Q: One tyrosine on a strand of this target is touched by both the second and third helices of the starting binder. What are the two proteins?

A: The target is a lipocalin-like domain-containing protein from Acidobacteriota, and the binder is a helical miniprotein of 67 residues. All structures and outcomes here come from computed models of the interface, and none is measured.

Q: For the target sequence I have: MKRFAALVLSLTATAFAATTPVAGSWKIYGDVNGYPVNESCTFSIDKDNKITGTCSLSNKSYDVTGTLEDTKLTFKHGGEYEGQALILTWVGTMAEDGSLAGTIDVQPLGYPGTFTAKKAEEDKPKADDKPAAAQ

The starting binder is: SYAEEYAKEIRRLADEEDDFDRAQELLEEMRERNADGDEEDQQEFFFIYLFLLFEIKRKASKRRKSQ

Modelled complex:
């Protein structure tokens, strides 16, 4: 009967990745020297695994650049106080459940921090987030 | 803002009195006060906190190195 192609389209749901797609919105919960830092980020990723986007902290937005290598995401954005600049570099490893966890490095200070992050799931209809569950 | 008032006194202690222990105590007090505040204030003062921490640690390190 006709739509053999319709089955193929179902099979072309190519999100087989063992990890959650990086592109999208993320909620980040960090800590630097006991001081909490919470950001909302939106990432895009290209075919060369280069990340771009923005992170929002206290109603201010910061441009993000980074890379993905296997399950390791590295991304950075700036910060400023009284005309002096900082750079926060975030290095995270994506777990099988799609969450991200890792370290923060604050340059030029060099003081380390830690963070966890999860995809913001409000766009997903009900299935709260886990593209792995769609597998 | 009270974070800027803390910053002024912390810098005075570190720059003028070389009292890095006291400056660090005030920075911790600022952090604890922020933990009791609302989340927007906490996040607004995040970079102030980092720069104060950086200034204290850098100046204290220079003092020790000059021995």
């Amino acid at each position: 009967m006709k739509r053999f192609a319709a089955l193929v389209l179902s099979l072309t749901a190519t999100a087989f990745a063992a990890t959650t797609p990086v592109a999208g919105s993320w909620k980040i919960y960090g800590d630097v020297n006991g001081y909490p830092v919470n950001e909302s980020c939106t990432f895009s990723i290209d075919k060369d695994n280069k990340i771009t986007g923005t992170c929002s902290l206290s109603n201010k937005s910061y441009d993000v650049t980074g890379t993905l290598e296997d399950t390791k995401l590295t991304f950075k954005h700036g910060g400023e106080y009284e005309g002096q600049a900082l750079i926060l570099t975030w290095v995270g490893t994506m777990a099988e459940d799609g969450s991200l966890a890792g370290t923060i490095d604050v340059q030029p200070l060099g003081y380390p921090g830690t963070f966890t992050a999860k995809k913001a799931e409000e766009d997903k209809p009900k299935a709260d987030d886990k593209p792995a569950a769609a597998q | 803002s009270y974070a800027e008032e803390y910053a002024k006194e912390i810098r005075r202690l570190a720059d003028e009195e070389d009292d890095f222990d006291r400056a660090q105590e005030l920075l911790e007090e600022m952090r604890e006060r922020n933990a009791d505040g609302d989340e927007e204030d906490q996040q607004e003062f995040f970079f102030i906190y980092l720069f104060l921490l950086f200034e204290i640690k850098r100046k204290a390190s220079k003092r020790r190195k000059s021995q």

Where do they meet?

A: That tyrosine is the target's Tyr35, in a site made of strands and loops. The binder's third helix supplies most of the contacts, with a few from the other two. Each design is compared with the reference, meaning the best design so far.

Q: What happens with Q42K/Y49V/F54Y in the binder?

A: The design ranks worse than the start. All three positions lie in helix 3. Originally, the backbone of Gln42 hydrogen-bonds to the target's Tyr35, Tyr49 hydrogen-bonds to Asn33 and rests against Tyr35, and Phe54 covers the target's Pro108 and Leu109. The altered binder has no reliable placement, so its contacts are unknown and no single substitution can be blamed.

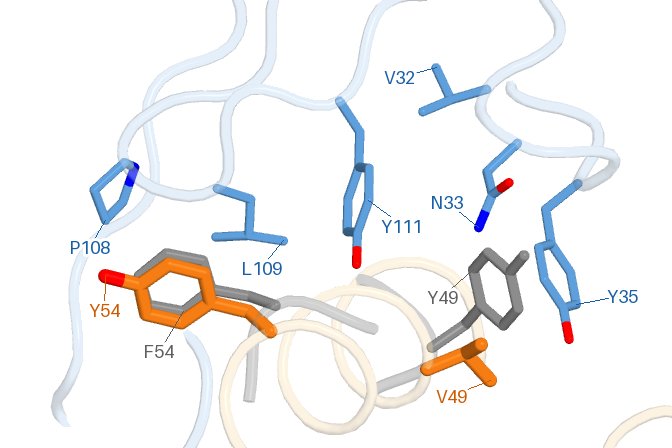
F54Y and Y49V near the target's Asn33, Tyr35, Pro108 and Leu109, with old side chains gray, new ones orange and target residues blue. These views use one predicted model apiece and draw its polar contacts as dashes; the text goes by what most predictions agree on, which may be fewer bonds.

Q: And F51A, also in helix 3?

A: It ranks better and becomes the reference. Phe51 lies against the target's Tyr81 and Gln84, and alanine still reaches both with just a methyl group. The ring may be more bulk than this spot comfortably holds.

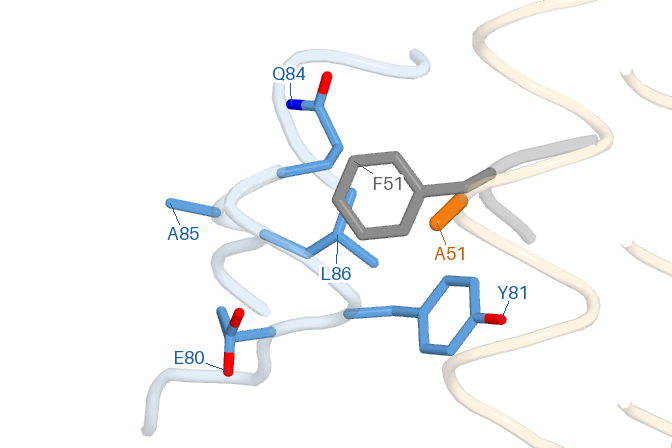
F51A beside the target's Tyr81, Gln84 and Leu86.

Q: With Ala51 in place, how does Q42K/Y49N/F54H fare?

A: It is a far poorer predicted binder. In the reference, Gln42 touches the target's Tyr35 and Pro36, Tyr49 engages Asn33 and Tyr35, and Phe54 meets Gln84, Pro108 and Leu109. The prediction cannot settle on a bound arrangement for the new design. Trading two large aromatic groups for smaller, more polar ones could cost packing, but their effects cannot be separated from that of the lysine.

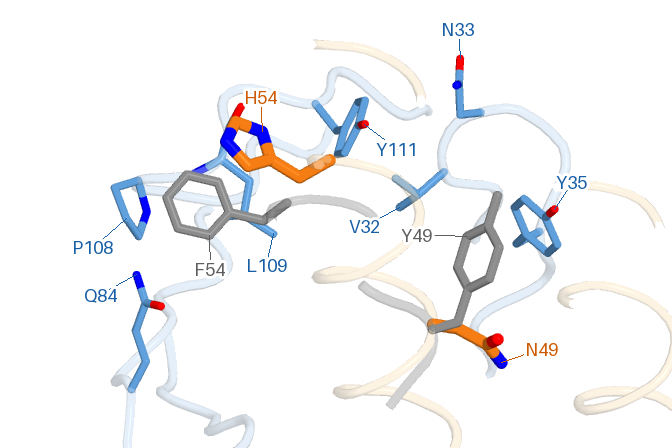
F54H and Y49N with the target's Asn33, Tyr35, Gln84, Pro108 and Leu109.

Q: What about Q43E alone?

A: That is predicted to weaken binding greatly. The binder's Gln43, early in helix 3, hydrogen-bonds to the target backbone at Pro36 and Asn38 and lies against Val37 and Leu57. With glutamate, no trustworthy complex emerges. The two side chains have nearly the same shape, but glutamate is negatively charged and lacks the amide's hydrogen-bond donor, which probably suits this stretch of backbone poorly.

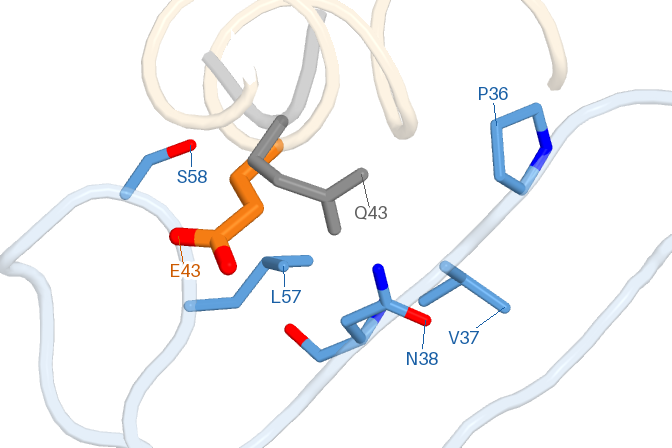
Q43E among the target's Pro36, Val37, Asn38, Leu57 and Ser58.

Q: How does I48M compare?

A: It ranks higher and is carried forward alongside Ala51. Both isoleucine and methionine at this helix 3 position lean on the target's Tyr81. Methionine is unbranched and flexible, and its sulfur often sits well against aromatic rings, so it may fit the same partner more closely.

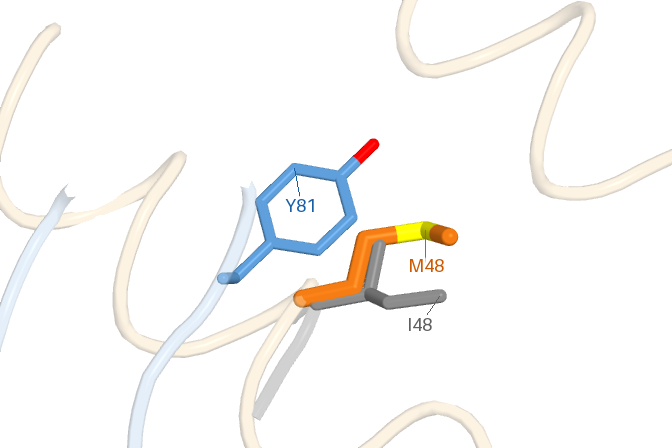
I48M next to the target's Tyr81.

Q: What does A51Y do to that reference?

A: The design ranks far lower. Tyrosine touches the target's Tyr81 and Gln84 just as alanine does, but the binder's Phe54 loses contact with Gln84. Together with the phenylalanine result, this suggests that a ring at position 51 crowds the next turn of the helix.

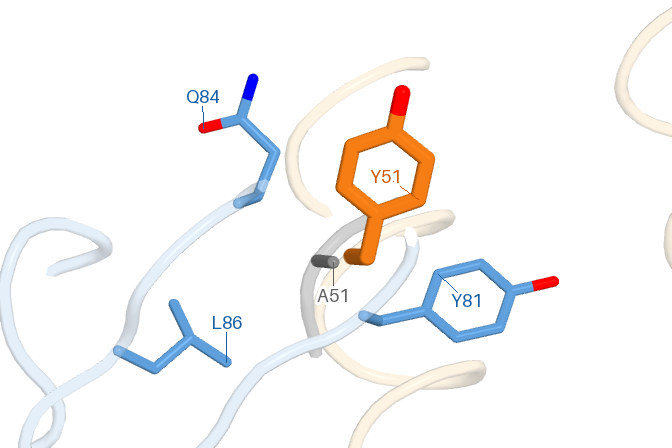
A51Y with the target's Tyr81, Gln84 and Leu86.

Q: And Y49F by itself?

A: It is predicted to bind much more weakly. Phenylalanine keeps the ring against the target's Tyr35, but the hydrogen bonding to Asn33, backbone included, disappears. The binder's Gln42 also stops packing against Tyr35. Since only a hydroxyl is removed, that group appears to anchor helix 3 to the Asn33 loop.

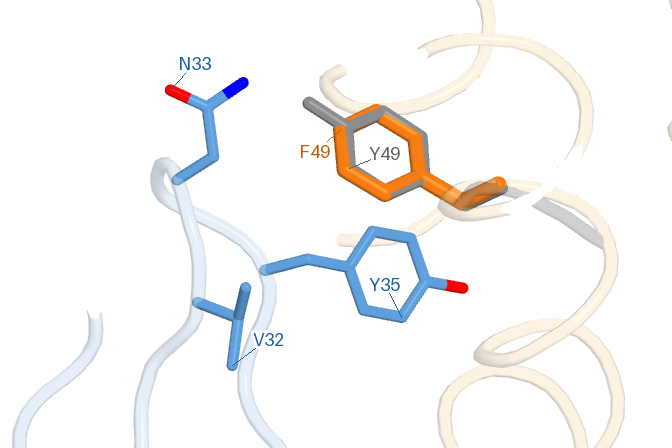
Y49F near the target's Val32, Asn33 and Tyr35.

Q: What comes of F47Q?

A: It ranks much worse. The binder's Phe47, in the middle of helix 3, sits in a largely hydrophobic patch formed by the target's Leu57, Tyr62, Gly79, Leu86 and Leu88. The glutamine design cannot be positioned with confidence. A polar amide is probably a poor replacement for a broad nonpolar ring in those surroundings.

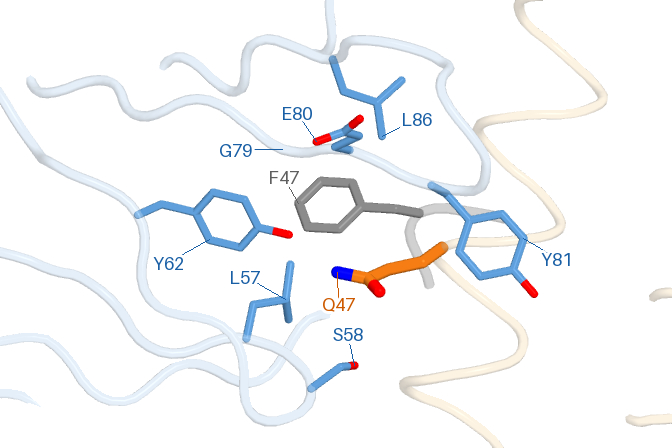
F47Q among the target's Leu57, Tyr62, Gly79 and Leu86.

Q: How about F45Y/F54Y, which adds a hydroxyl to two rings in helix 3?

A: This is a better predicted binder, and both tyrosines join the reference. Residue 45 only grazes the target's Tyr35 before and after, while residue 54 keeps its contacts with Gln84, Pro108 and Leu109. Nearby, the binder's Lys57 gains a hydrogen bond to the target's Tyr111. That may contribute, though neither substitution can be credited alone. Tyr54 is evidently acceptable in this setting, despite appearing in an earlier design that ranks worse.

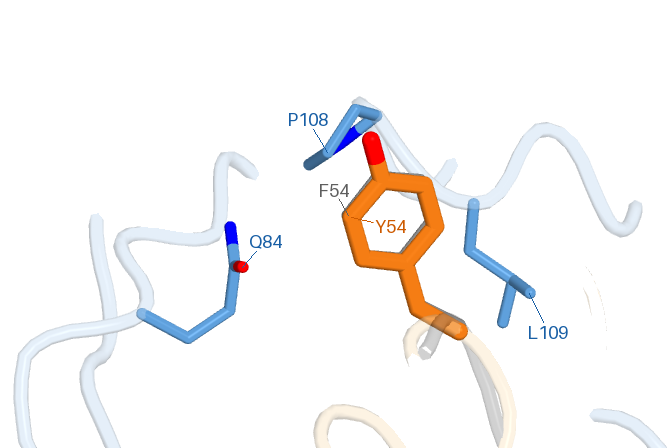
F54Y against the target's Gln84, Pro108 and Leu109.

Q: From there, what is the result of Y49F/K57Q?

A: Predicted binding weakens sharply. Toward the end of helix 3, Gln57 preserves the lysine's hydrogen bond to the target's Tyr111 and also packs against it. Phe49, however, gives up the bond to Asn33, and the binder's Gln42 again loses its packing on Tyr35. The earlier result makes Y49F the likelier cause, although the glutamine's share is unknown.

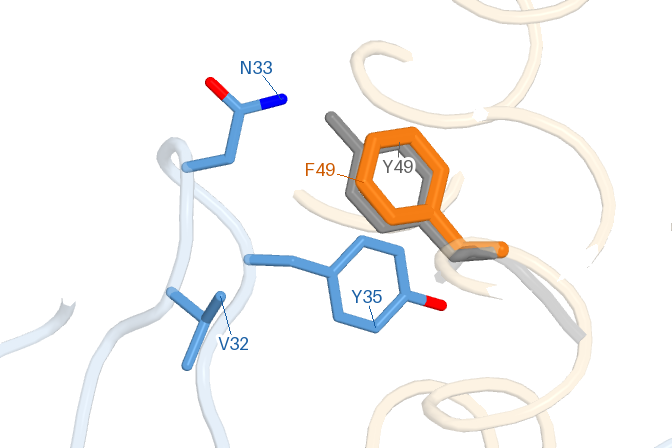
Y49F beside the target's Val32, Asn33 and Tyr35.

Q: And Y49F/K57Q/S61E?

A: This too ranks far below the reference. Position 61, further along helix 3, has no lasting contact with the target as either serine or glutamate. Gln57 still hydrogen-bonds to the target's Tyr111, and the same losses recur, between residue 49 and Asn33 and between Gln42 and Tyr35.

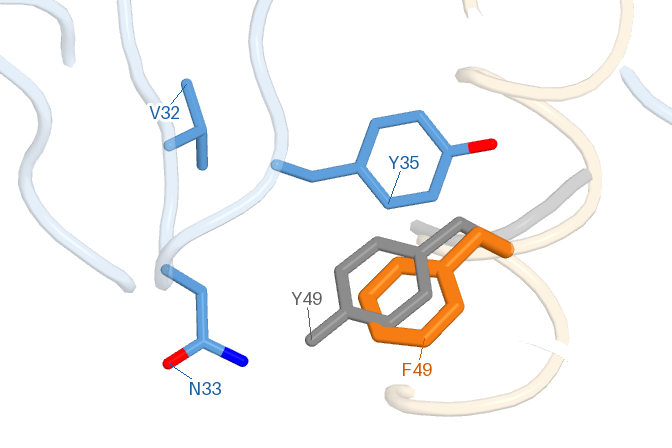
Y49F with the target's Val32, Asn33 and Tyr35 around it.

Q: What does E28Q do in helix 2?

A: The ranking is essentially unchanged, and the reference stays. Neither glutamate nor glutamine holds a steady contact with the target, so removing this charge seems to matter little to the interface.

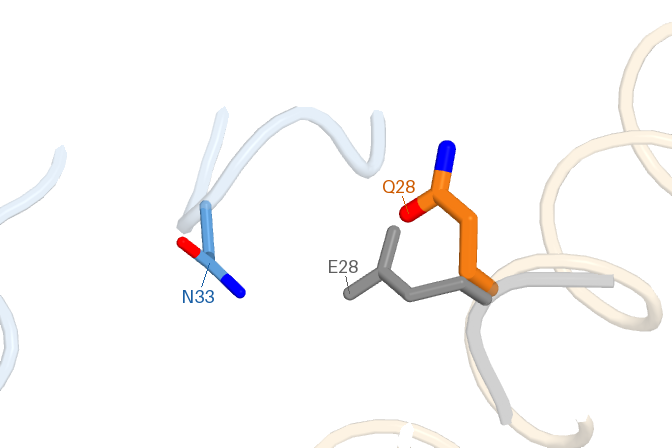
E28Q shown with the target's Asn33.

Q: What about R31N/L50Y?

A: The pair ranks much lower. In helix 2, Arg31 hydrogen-bonds to the backbone of the target's Asn33 and lies over Gly34 and Tyr35, whereas Asn31 bonds to and touches only Tyr35. In helix 3, Leu50 rests on the target's Val32 and Val106. Tyrosine keeps those, reaches Leu86 and Tyr111, and hydrogen-bonds to the Val32 backbone.

Elsewhere, the binder's Gln42 loses its hold on Tyr35, and Gln43 trades its hydrogen bond to Pro36 for simple packing. The larger ring may shift the helix, or the shorter residue 31 may loosen the grip near Tyr35. Either way, new contacts at one position do not ensure a better design.

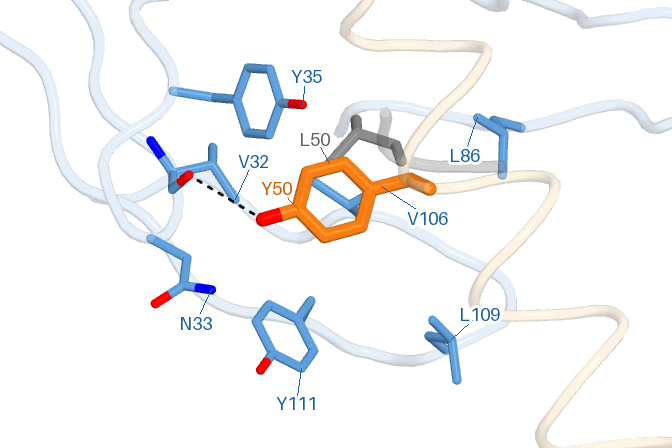
L50Y among the target's Val32, Leu86, Val106 and Tyr111.

Q: How does Y49F fare alone, now that the reference has Tyr45 and Tyr54?

A: It is a poorer predicted binder, though by less than before. The ring stays on the target's Tyr35, and the hydrogen bond to Asn33 goes. This time the binder's Gln42 loses nothing, which points more directly to the hydroxyl's value.

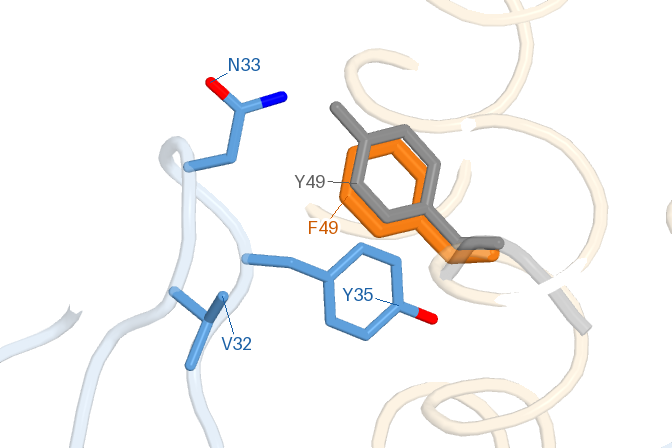
Y49F alongside the target's Val32, Asn33 and Tyr35.

Q: And A51Y on this same reference?

A: It ranks lower. The tyrosine again meets the target's Tyr81 and Gln84. The binder's Leu50 picks up Leu109, but Leu53 loses it, Tyr54 leaves Gln84, and Lys57 no longer bonds to Tyr111. Bulk at position 51 seems to lever the later part of helix 3 out of place.

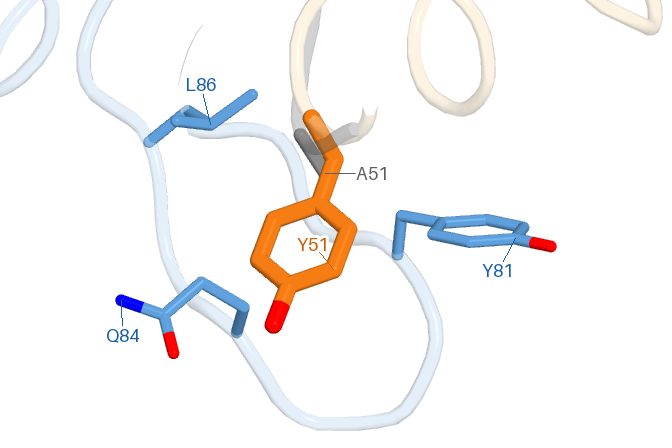
A51Y next to the target's Tyr81, Gln84 and Leu86.

Q: What is the effect of A7L in helix 1?

A: It is predicted to weaken binding. Alanine and leucine both just brush the target's Tyr81, so the contacts offer no explanation.

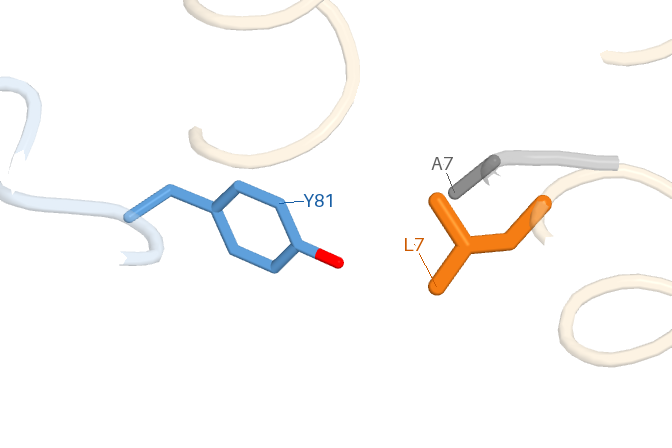
A7L near the target's Tyr81.

Q: How does F47Y turn out?

A: The design ranks worse. Tyrosine retains the target's Leu57, Tyr62, Gly79 and Leu88 but loses Leu86, and its hydroxyl gains no hydrogen bond. As with glutamine, a polar group seems ill suited to this patch, although keeping the ring appears to limit the cost.

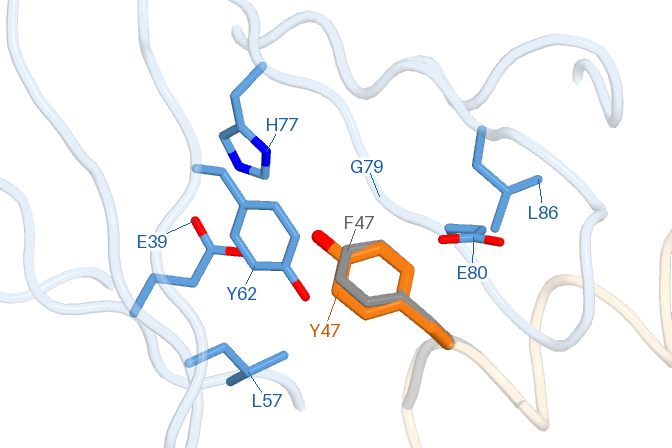
F47Y among the target's Leu57, Tyr62, His77, Gly79 and Leu86.

Q: What happens with N34L/D38E/K57E?

A: It is predicted to bind more tightly and becomes the reference. In helix 2, Leu34 replaces asparagine's hydrogen bond to the target's Tyr35 with nonpolar packing. Residue 38, in the following loop, has no persistent target contact in either form. Glu57 keeps a hydrogen bond to the target's Tyr111 despite the reversed charge, and also packs against it.

The neighbors adjust as well. The binder's Ala35 now touches the target's Pro36, its Glu39 touches Asn38, and its Gln43 exchanges a bond to the Pro36 backbone for one to the Ser58 backbone. Gln42 stops packing on Tyr35 and Pro36. Closer packing on the two target tyrosines could explain the gain, but no substitution is isolated.

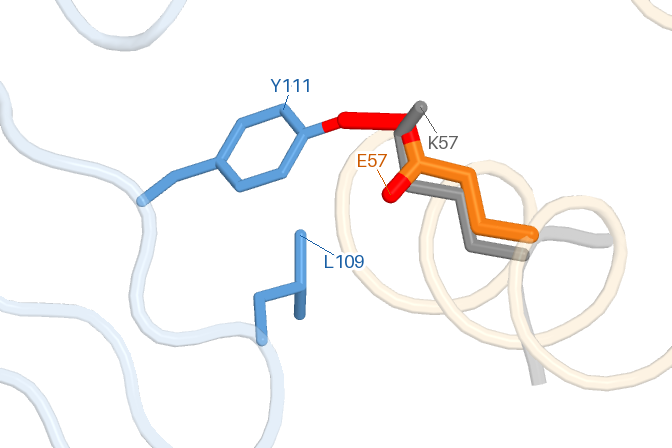
K57E beside the target's Leu109 and Tyr111.

Q: Which design is best overall?

A: That last one, which carries N34L/D38E/F45Y/I48M/F51A/F54Y/K57E. It ranks far better than the start, and its interface is confidently predicted.

Its sequence is: SYAEEYAKEIRRLADEEDDFDRAQELLEEMRERLADGEEEDQQEYFFMYLALLYEIERKASKRRKSQ

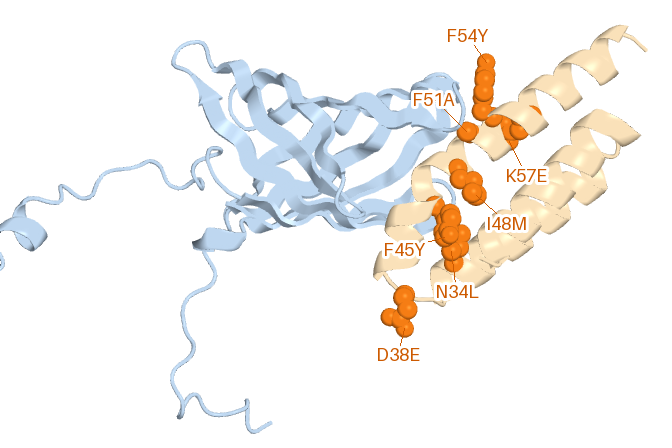
The final complex, with the target pale blue, the binder pale orange and the side chains that differ from the start as orange spheres.

Q: So what does this target want from a binder?

A: The predictions favor a helix that combines nonpolar packing with well-placed hydrogen bonds. The clearest preferences in the binder are phenylalanine at 47 for the patch around the target's Leu57, Leu86 and Leu88, tyrosine at 49 for Asn33 and Tyr35, and a neutral glutamine at 43 for the backbone near Asn38. Against the target's Tyr81, they favor methionine at 48 and a small alanine at 51.

The best design also packs Phe46 and Leu50 against the target's Val32, Arg31 and Leu34 against Tyr35, and Leu53 and Tyr54 against Leu109. Glu57 bonds to Tyr111, and salt bridges join the binder's Arg11 and Glu39 to the target's Glu82 and Lys27. None of these is tested alone, so the support for them is less direct.

The predictions argue against an aromatic ring at 51, a polar group at 47, a negative charge at 43, leucine at 7, the R31N/L50Y pairing and removing the hydroxyl at 49.